The target is small ribosomal subunit protein bS6 from Acidobacteriota.

Target sequence: MSRKYEVMYIVRPDLEEADLDKLVEGFEKNVTDGGGEVVSTEKMGRRRLAYTVRKFNDGIYVLMTIIAPGALVGEIERRLRVSEQVIKFITVRIDEEEKRLSKIKAIRDTKVKRSTSTESGEPAPAEAAPVEPAAV

Starting binder sequence: SEEEMEEEIRKEPDFALAALEAFYRRMRAYGLLTEEDKAAIEAAIREAADLFREDPERTIAILRAIQRRMREADGR

All structures and binding outcomes described here are computed, not measured.

The first step mutates the binder's glutamate 8 to isoleucine and phenylalanine 23 to arginine, and the result outperforms the start in silico. Glu8 has no lasting contact with the target, whereas Ile8 rests against the target's Ile90. Phe23 lies against the target's acidic Glu97; Arg23 keeps that contact and adds a salt bridge, although it also comes near the target's positive Arg100. Both new side chains seem better matched to their partners, but their contributions cannot be separated. The pair becomes part of the running best.

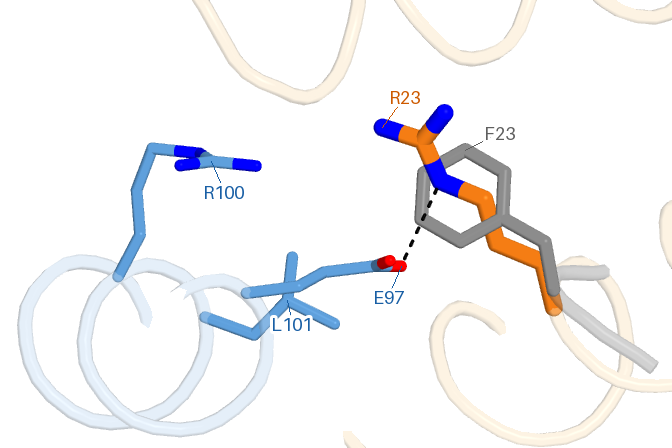
Phenylalanine 23 to arginine, with the old side chain in gray, the new one in orange and the target's Glu97, Arg100 and Leu101 in blue. Only one of the repeated predictions is pictured each time, with dashes for its possible hydrogen bonds; the text follows the consensus of the predictions, so the two can differ.

Next, changing aspartate 74 to glutamate brings a predicted gain. Asp74 already forms a salt bridge with the target's Arg100. Glu74 preserves it, lies against the target's Leu101 and Ile104, and makes a backbone hydrogen bond to its Arg108. The extra methylene probably lets the side chain cover the nonpolar face of this target helix while still pairing its charge. Glu74 is kept.

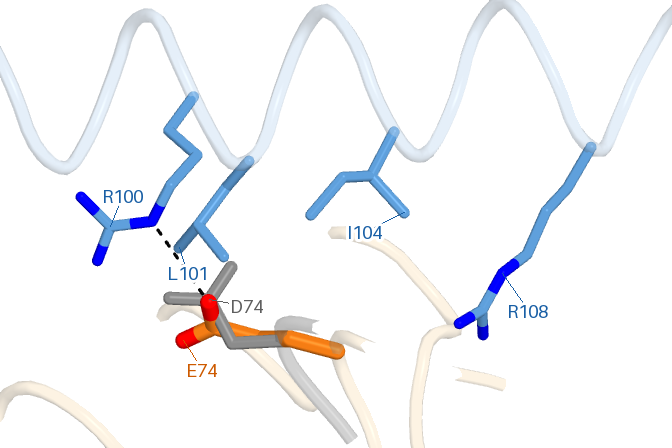
Aspartate 74 to glutamate, beside the target's Arg100, Leu101, Ile104 and Arg108.

Mutating glutamate 54 to aspartate leaves predicted binding about the same. In this comparison Glu54 only grazes the target's Arg48, while Asp54 forms a salt bridge with it, and the binder's Asp14 picks up contact with the target's Tyr61. These additions yield no clear benefit, so the running best retains Glu54.

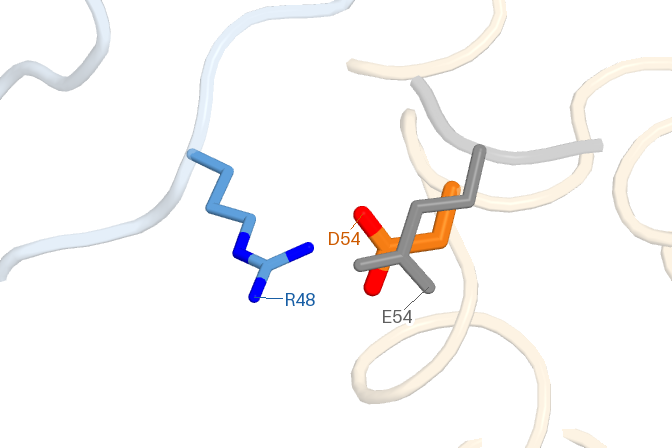
Glutamate 54 to aspartate, with the target's Arg48.

The fourth step combines aspartate 50 to arginine with phenylalanine 52 to isoleucine, giving what is expected to be a stronger binder. Position 50 hydrogen bonds to the target's Arg48 through its backbone both before and after. Phe52 leans on that same arginine, whereas Ile52 sits against the target's Ala50, and the binder's Arg53 now lies along Arg48. A smaller hydrophobic residue may let this helix settle against the target loop, though the change of charge at position 50 could also matter. Both mutations are carried forward.

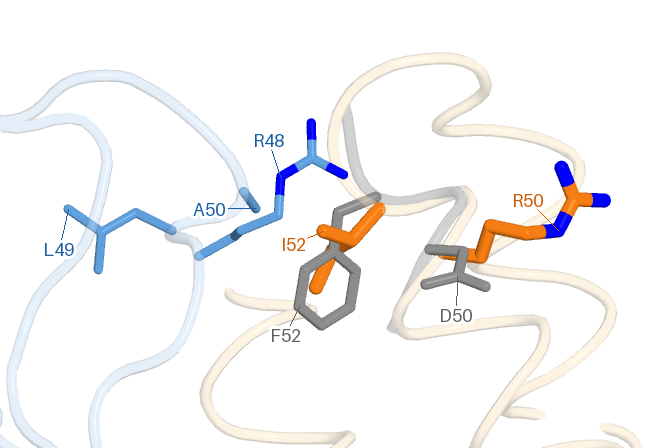
Phenylalanine 52 to isoleucine and aspartate 50 to arginine, near the target's Arg48, Leu49 and Ala50.

Arginine 53 to glutamate, together with glutamate 74 to arginine, produces a large predicted loss. Arg53 touches the target's Arg48, Tyr51 and Asn57, and hydrogen bonds to its Thr52, Asn57 and Leu49 backbone. Glu53 trades this network for a salt bridge with Arg48, while the binder's Glu54 loses its own. Arg74 gives up the pairing with the target's Arg100 and the contact with its Ile104. Either charge reversal could be responsible, and neither is kept.

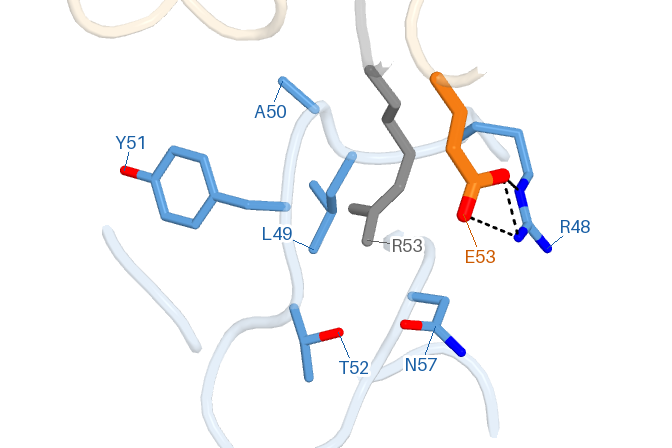
Arginine 53 to glutamate, with the target's Arg48 through Thr52 and Asn57.

With phenylalanine 15 mutated to glutamate, the design underperforms by a wide margin in silico. Phe15 nestles among Met8, Ile10, Lys88, Phe89 and Ile90 on the target's strands. The variant cannot be placed reliably on the target, so its contacts are unknown. A carboxylate is costly to bury, and replacing the ring on this mostly hydrophobic patch probably removes an anchor. Phe15 stays.

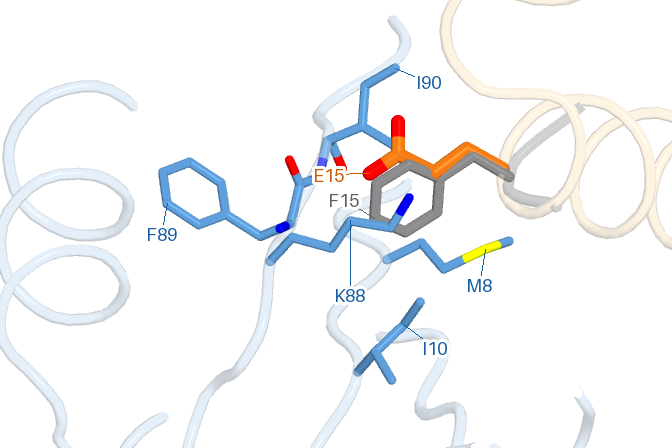
Phenylalanine 15 to glutamate, with the variant overlaid on the earlier pose beside the target's Met8, Ile10, Lys88, Phe89 and Ile90.

The seventh step pairs arginine 53 to lysine with glutamate 54 to aspartate, and the variant is expected to be a weaker binder. Lys53 still hydrogen bonds to the target's Thr52 and Asn57, but lacks arginine's packing and its bond to the target's Leu49 backbone. Asp54 here hardly reaches the target's Arg48, with which Glu54 forms a salt bridge. Since Asp54 alone is neutral in an earlier background, losing the flat guanidinium group at position 53 seems the likelier cause. The running best is unchanged.

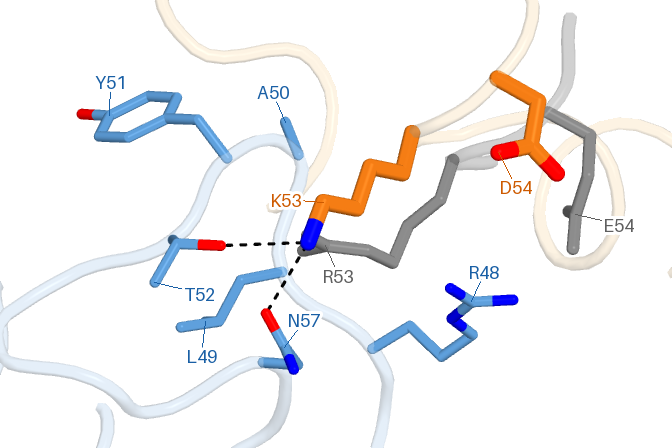
Arginine 53 to lysine and glutamate 54 to aspartate, beside the target's Arg48 through Thr52 and Asn57.

Arginine 53 to glutamine performs on a par with the running best in silico. Gln53 gives up contact with the target's Tyr51 and Thr52, but hydrogen bonds to its Arg48 and to the backbone of Leu49 and Asn57, while lying against Arg48, Leu49 and Ala50. It also removes a positive charge from beside Arg48. This alternative network apparently serves about as well, and Arg53 remains.

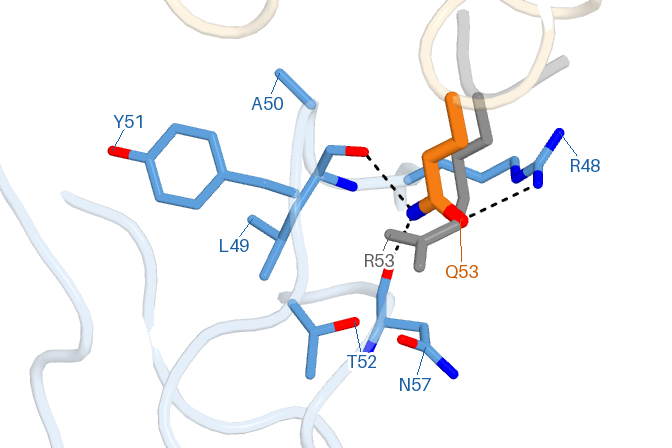
Arginine 53 to glutamine, with the target's Arg48 through Thr52 and Asn57.

Changing arginine 26 to tyrosine makes no clear difference to predicted binding. Arg26 forms salt bridges with the target's Glu6 and Glu97 and touches its Ile94 and Glu98. Tyr26 instead meets Glu132 and Pro133 near the target's C terminus. The binder's Leu32 also loses contact with the target's Leu101, and its Glu74 comes near the target's like-charged Glu97. The contacts do not readily explain why this is tolerated. The running best keeps Arg26.

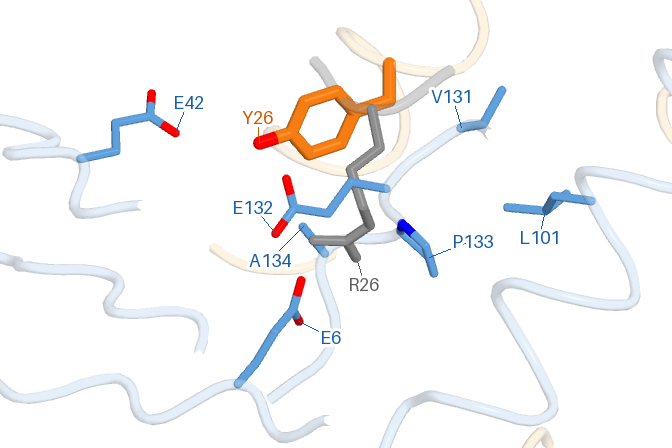
Arginine 26 to tyrosine, with the target's Glu6, Glu42, Leu101 and Val131 through Ala134.

The tenth step, proline 13 to leucine plus glycine 75 to glutamate, is a predicted loss. Pro13 rests on the target's Ala50, which Leu13 only brushes, and position 75 has little contact with the target's Arg108 in either form. Contacts appear with the target's Met44 and Arg48, but the binder's Ile8 and Phe15 part from the target's Ile90 and Met8 respectively, and its Glu12 loses a hydrogen bond to the target's Tyr51. Proline and glycine both influence backbone shape, so replacing either might shift the binder. Neither mutation is retained.

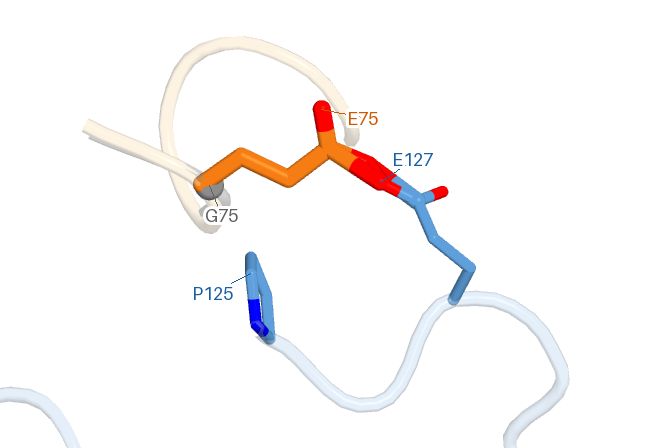
Glycine 75 to glutamate, with the old binder overlaid on the new pose and the target's Pro125 and Glu127 drawn.

Mutating aspartate 14 to tryptophan is expected to make a much weaker binder. Asp14 touches the target's Leu49 and Ala50, hydrogen bonds to the Ala50 backbone and forms a salt bridge with its Lys88. Trp14 spreads over those residues and the target's Tyr51 and Val53, but makes neither polar interaction. The neighboring Glu12 and Pro13 of the binder also lose contacts. Broader packing apparently cannot replace a small, well-placed acid, and Asp14 stays.

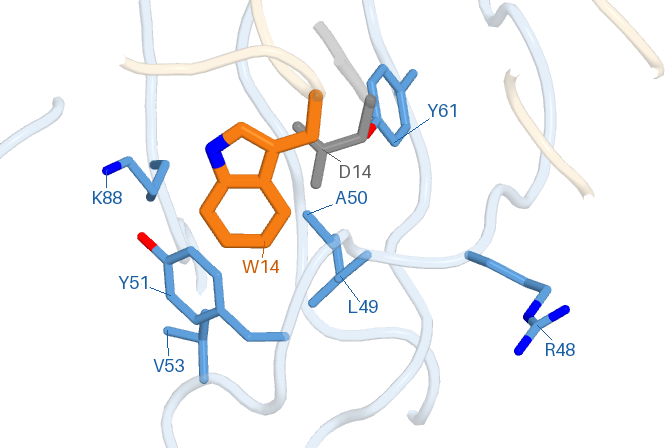
Aspartate 14 to tryptophan, among the target's Arg48 through Tyr51, Val53, Tyr61 and Lys88.

A variant with tyrosine 30 to histidine and glutamate 74 to isoleucine underperforms in silico. Tyr30 lies across the target's Leu101, Ser102 and Lys105, and the smaller His30 no longer reaches Ser102. Ile74 maintains contact with the target's Leu101 and Ile104, but loses the salt bridge to Arg100 and the backbone hydrogen bond to Arg108. Both mutations thin the contact with this target helix, so either may contribute. Both are dropped.

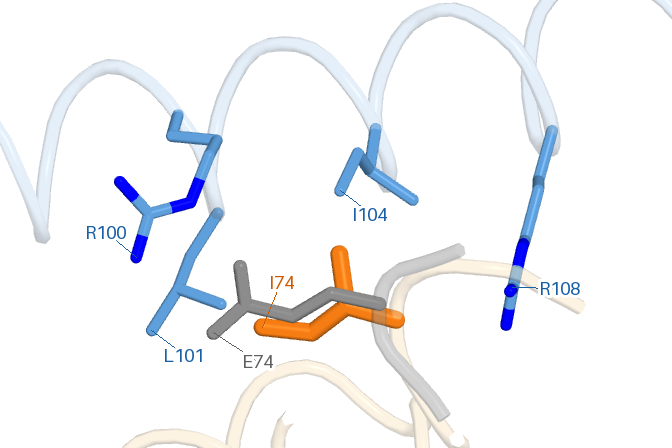
Glutamate 74 to isoleucine, beside the target's Arg100, Leu101, Ile104 and Arg108.

In the thirteenth step, alanine 22 to glutamine yields a predicted gain. Ala22 scarcely reaches the target's Glu6 and Leu63, while Gln22 fits against both. The longer, uncharged side chain probably fills spare room while remaining compatible with an acidic neighbor. Elsewhere, the binder's Arg53 gains contact with the target's Leu49, and its Ala18 loses contact with the target's Met44. Gln22 joins the running best.

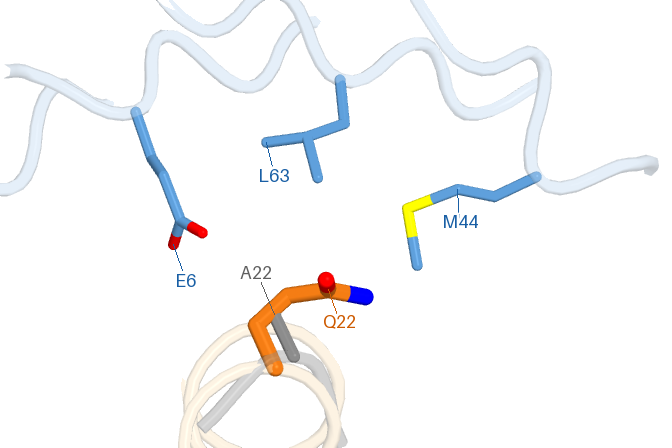
Alanine 22 to glutamine, with the target's Glu6, Met44 and Leu63.

Aspartate 14 to phenylalanine and glutamate 74 to lysine together cause a large predicted loss. Phe14 contacts the target's Ile10, Leu49, Ala50, Tyr51 and Lys88, but cannot supply aspartate's hydrogen bond or salt bridge. Lys74 keeps glutamate's packing and backbone bond while forfeiting the salt bridge to the target's Arg100. The result resembles that of Trp14, although the charge reversal at position 74 may add to it. The running best keeps both acids.

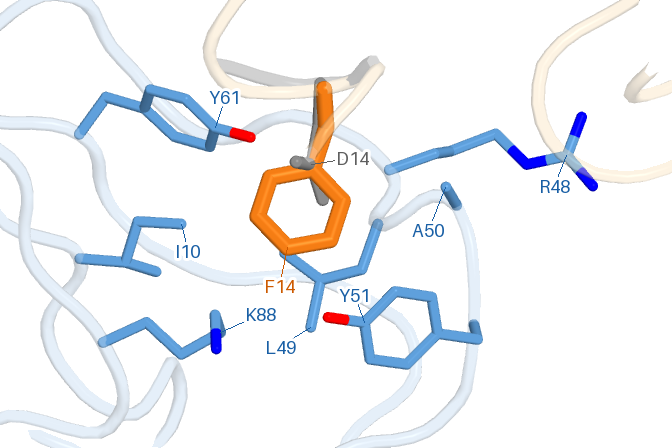
Aspartate 14 to phenylalanine, among the target's Ile10, Arg48 through Tyr51, Tyr61 and Lys88.

With glutamate 12 to arginine and arginine 76 to leucine, the design is expected to be a weaker binder. Glu12 touches and hydrogen bonds to the target's Tyr51 and pairs with its Lys88, whereas Arg12 finds no stable partner. Position 76 is marginal in both forms, skimming the target's Arg108 before and Arg100 after, though the binder's Glu74 loses its backbone bond to Arg108. The contacts point toward position 12, but it is not tested alone. Neither mutation is adopted.

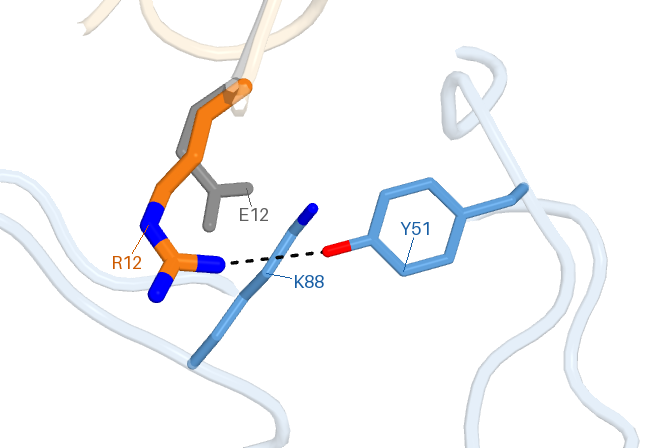
Glutamate 12 to arginine, with the target's Tyr51 and Lys88.

The sixteenth step mutates isoleucine 52 to tryptophan, which underperforms in silico. Ile52 touches the target's Ala50, and Trp52 extends that contact to Leu49. However, the binder's Arg53 no longer lies against the target's Leu49 and Tyr51, and the binder's Glu12 also loses its packing with Tyr51. The bulky indole may crowd other residues away from this loop. Ile52 stays.

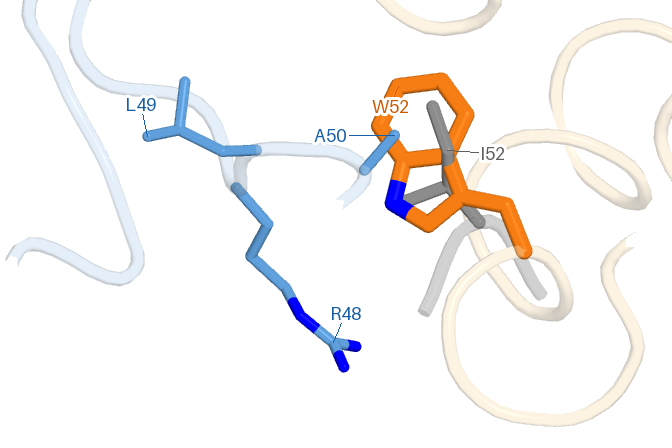
Isoleucine 52 to tryptophan, beside the target's Arg48, Leu49 and Ala50.

The best design overall is the one from the thirteenth step, which differs from the start by Ile8, Gln22, Arg23, Arg50, Ile52 and Glu74. It far outperforms the start in silico, and its interface is predicted with confidence.

Final binder sequence: SEEEMEEIIRKEPDFALAALEQRYRRMRAYGLLTEEDKAAIEAAIREAARLIREDPERTIAILRAIQRRMREAEGR

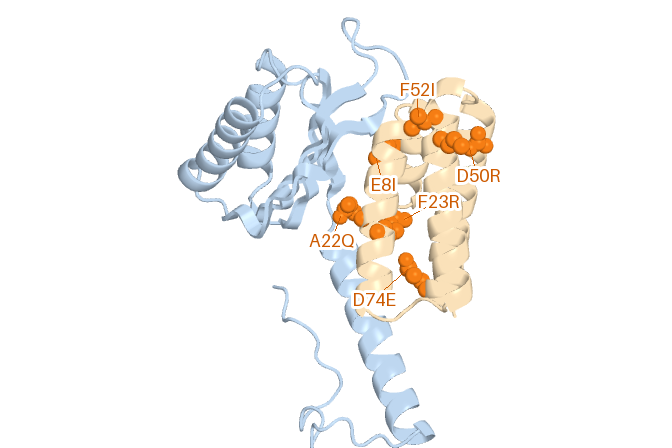
The final complex, with the target in pale blue, the binder in pale orange and the side chains that differ from the start as orange spheres.

The predictions favor a hydrophobic anchor with acids beside it. The binder's Phe15 covers the target's Met8, Ile10, Phe89 and Ile90, with Ile8 alongside, while the binder's Glu12 and Asp14 pair with the target's Lys88 and hydrogen bond to its loop at Ala50 and Tyr51. Along that loop, the models favor a moderately sized hydrophobic residue at binder position 52 and a versatile hydrogen bonder, arginine or glutamine, at 53. Glutamine is preferred to alanine at 22. Against the target's helix, they favor glutamate at 74 to span Arg100, Leu101 and Ile104, in a design where the binder's Arg23 pairs with the target's Glu97 and the binder's Met27, Tyr30 and Leu32 supply packing.

The predictions argue most clearly against an acid at binder position 15, a large aromatic at 14 and tryptophan at 52. Charge reversals at 12, 53 and 74 also look unfavorable, although each is seen only alongside another mutation.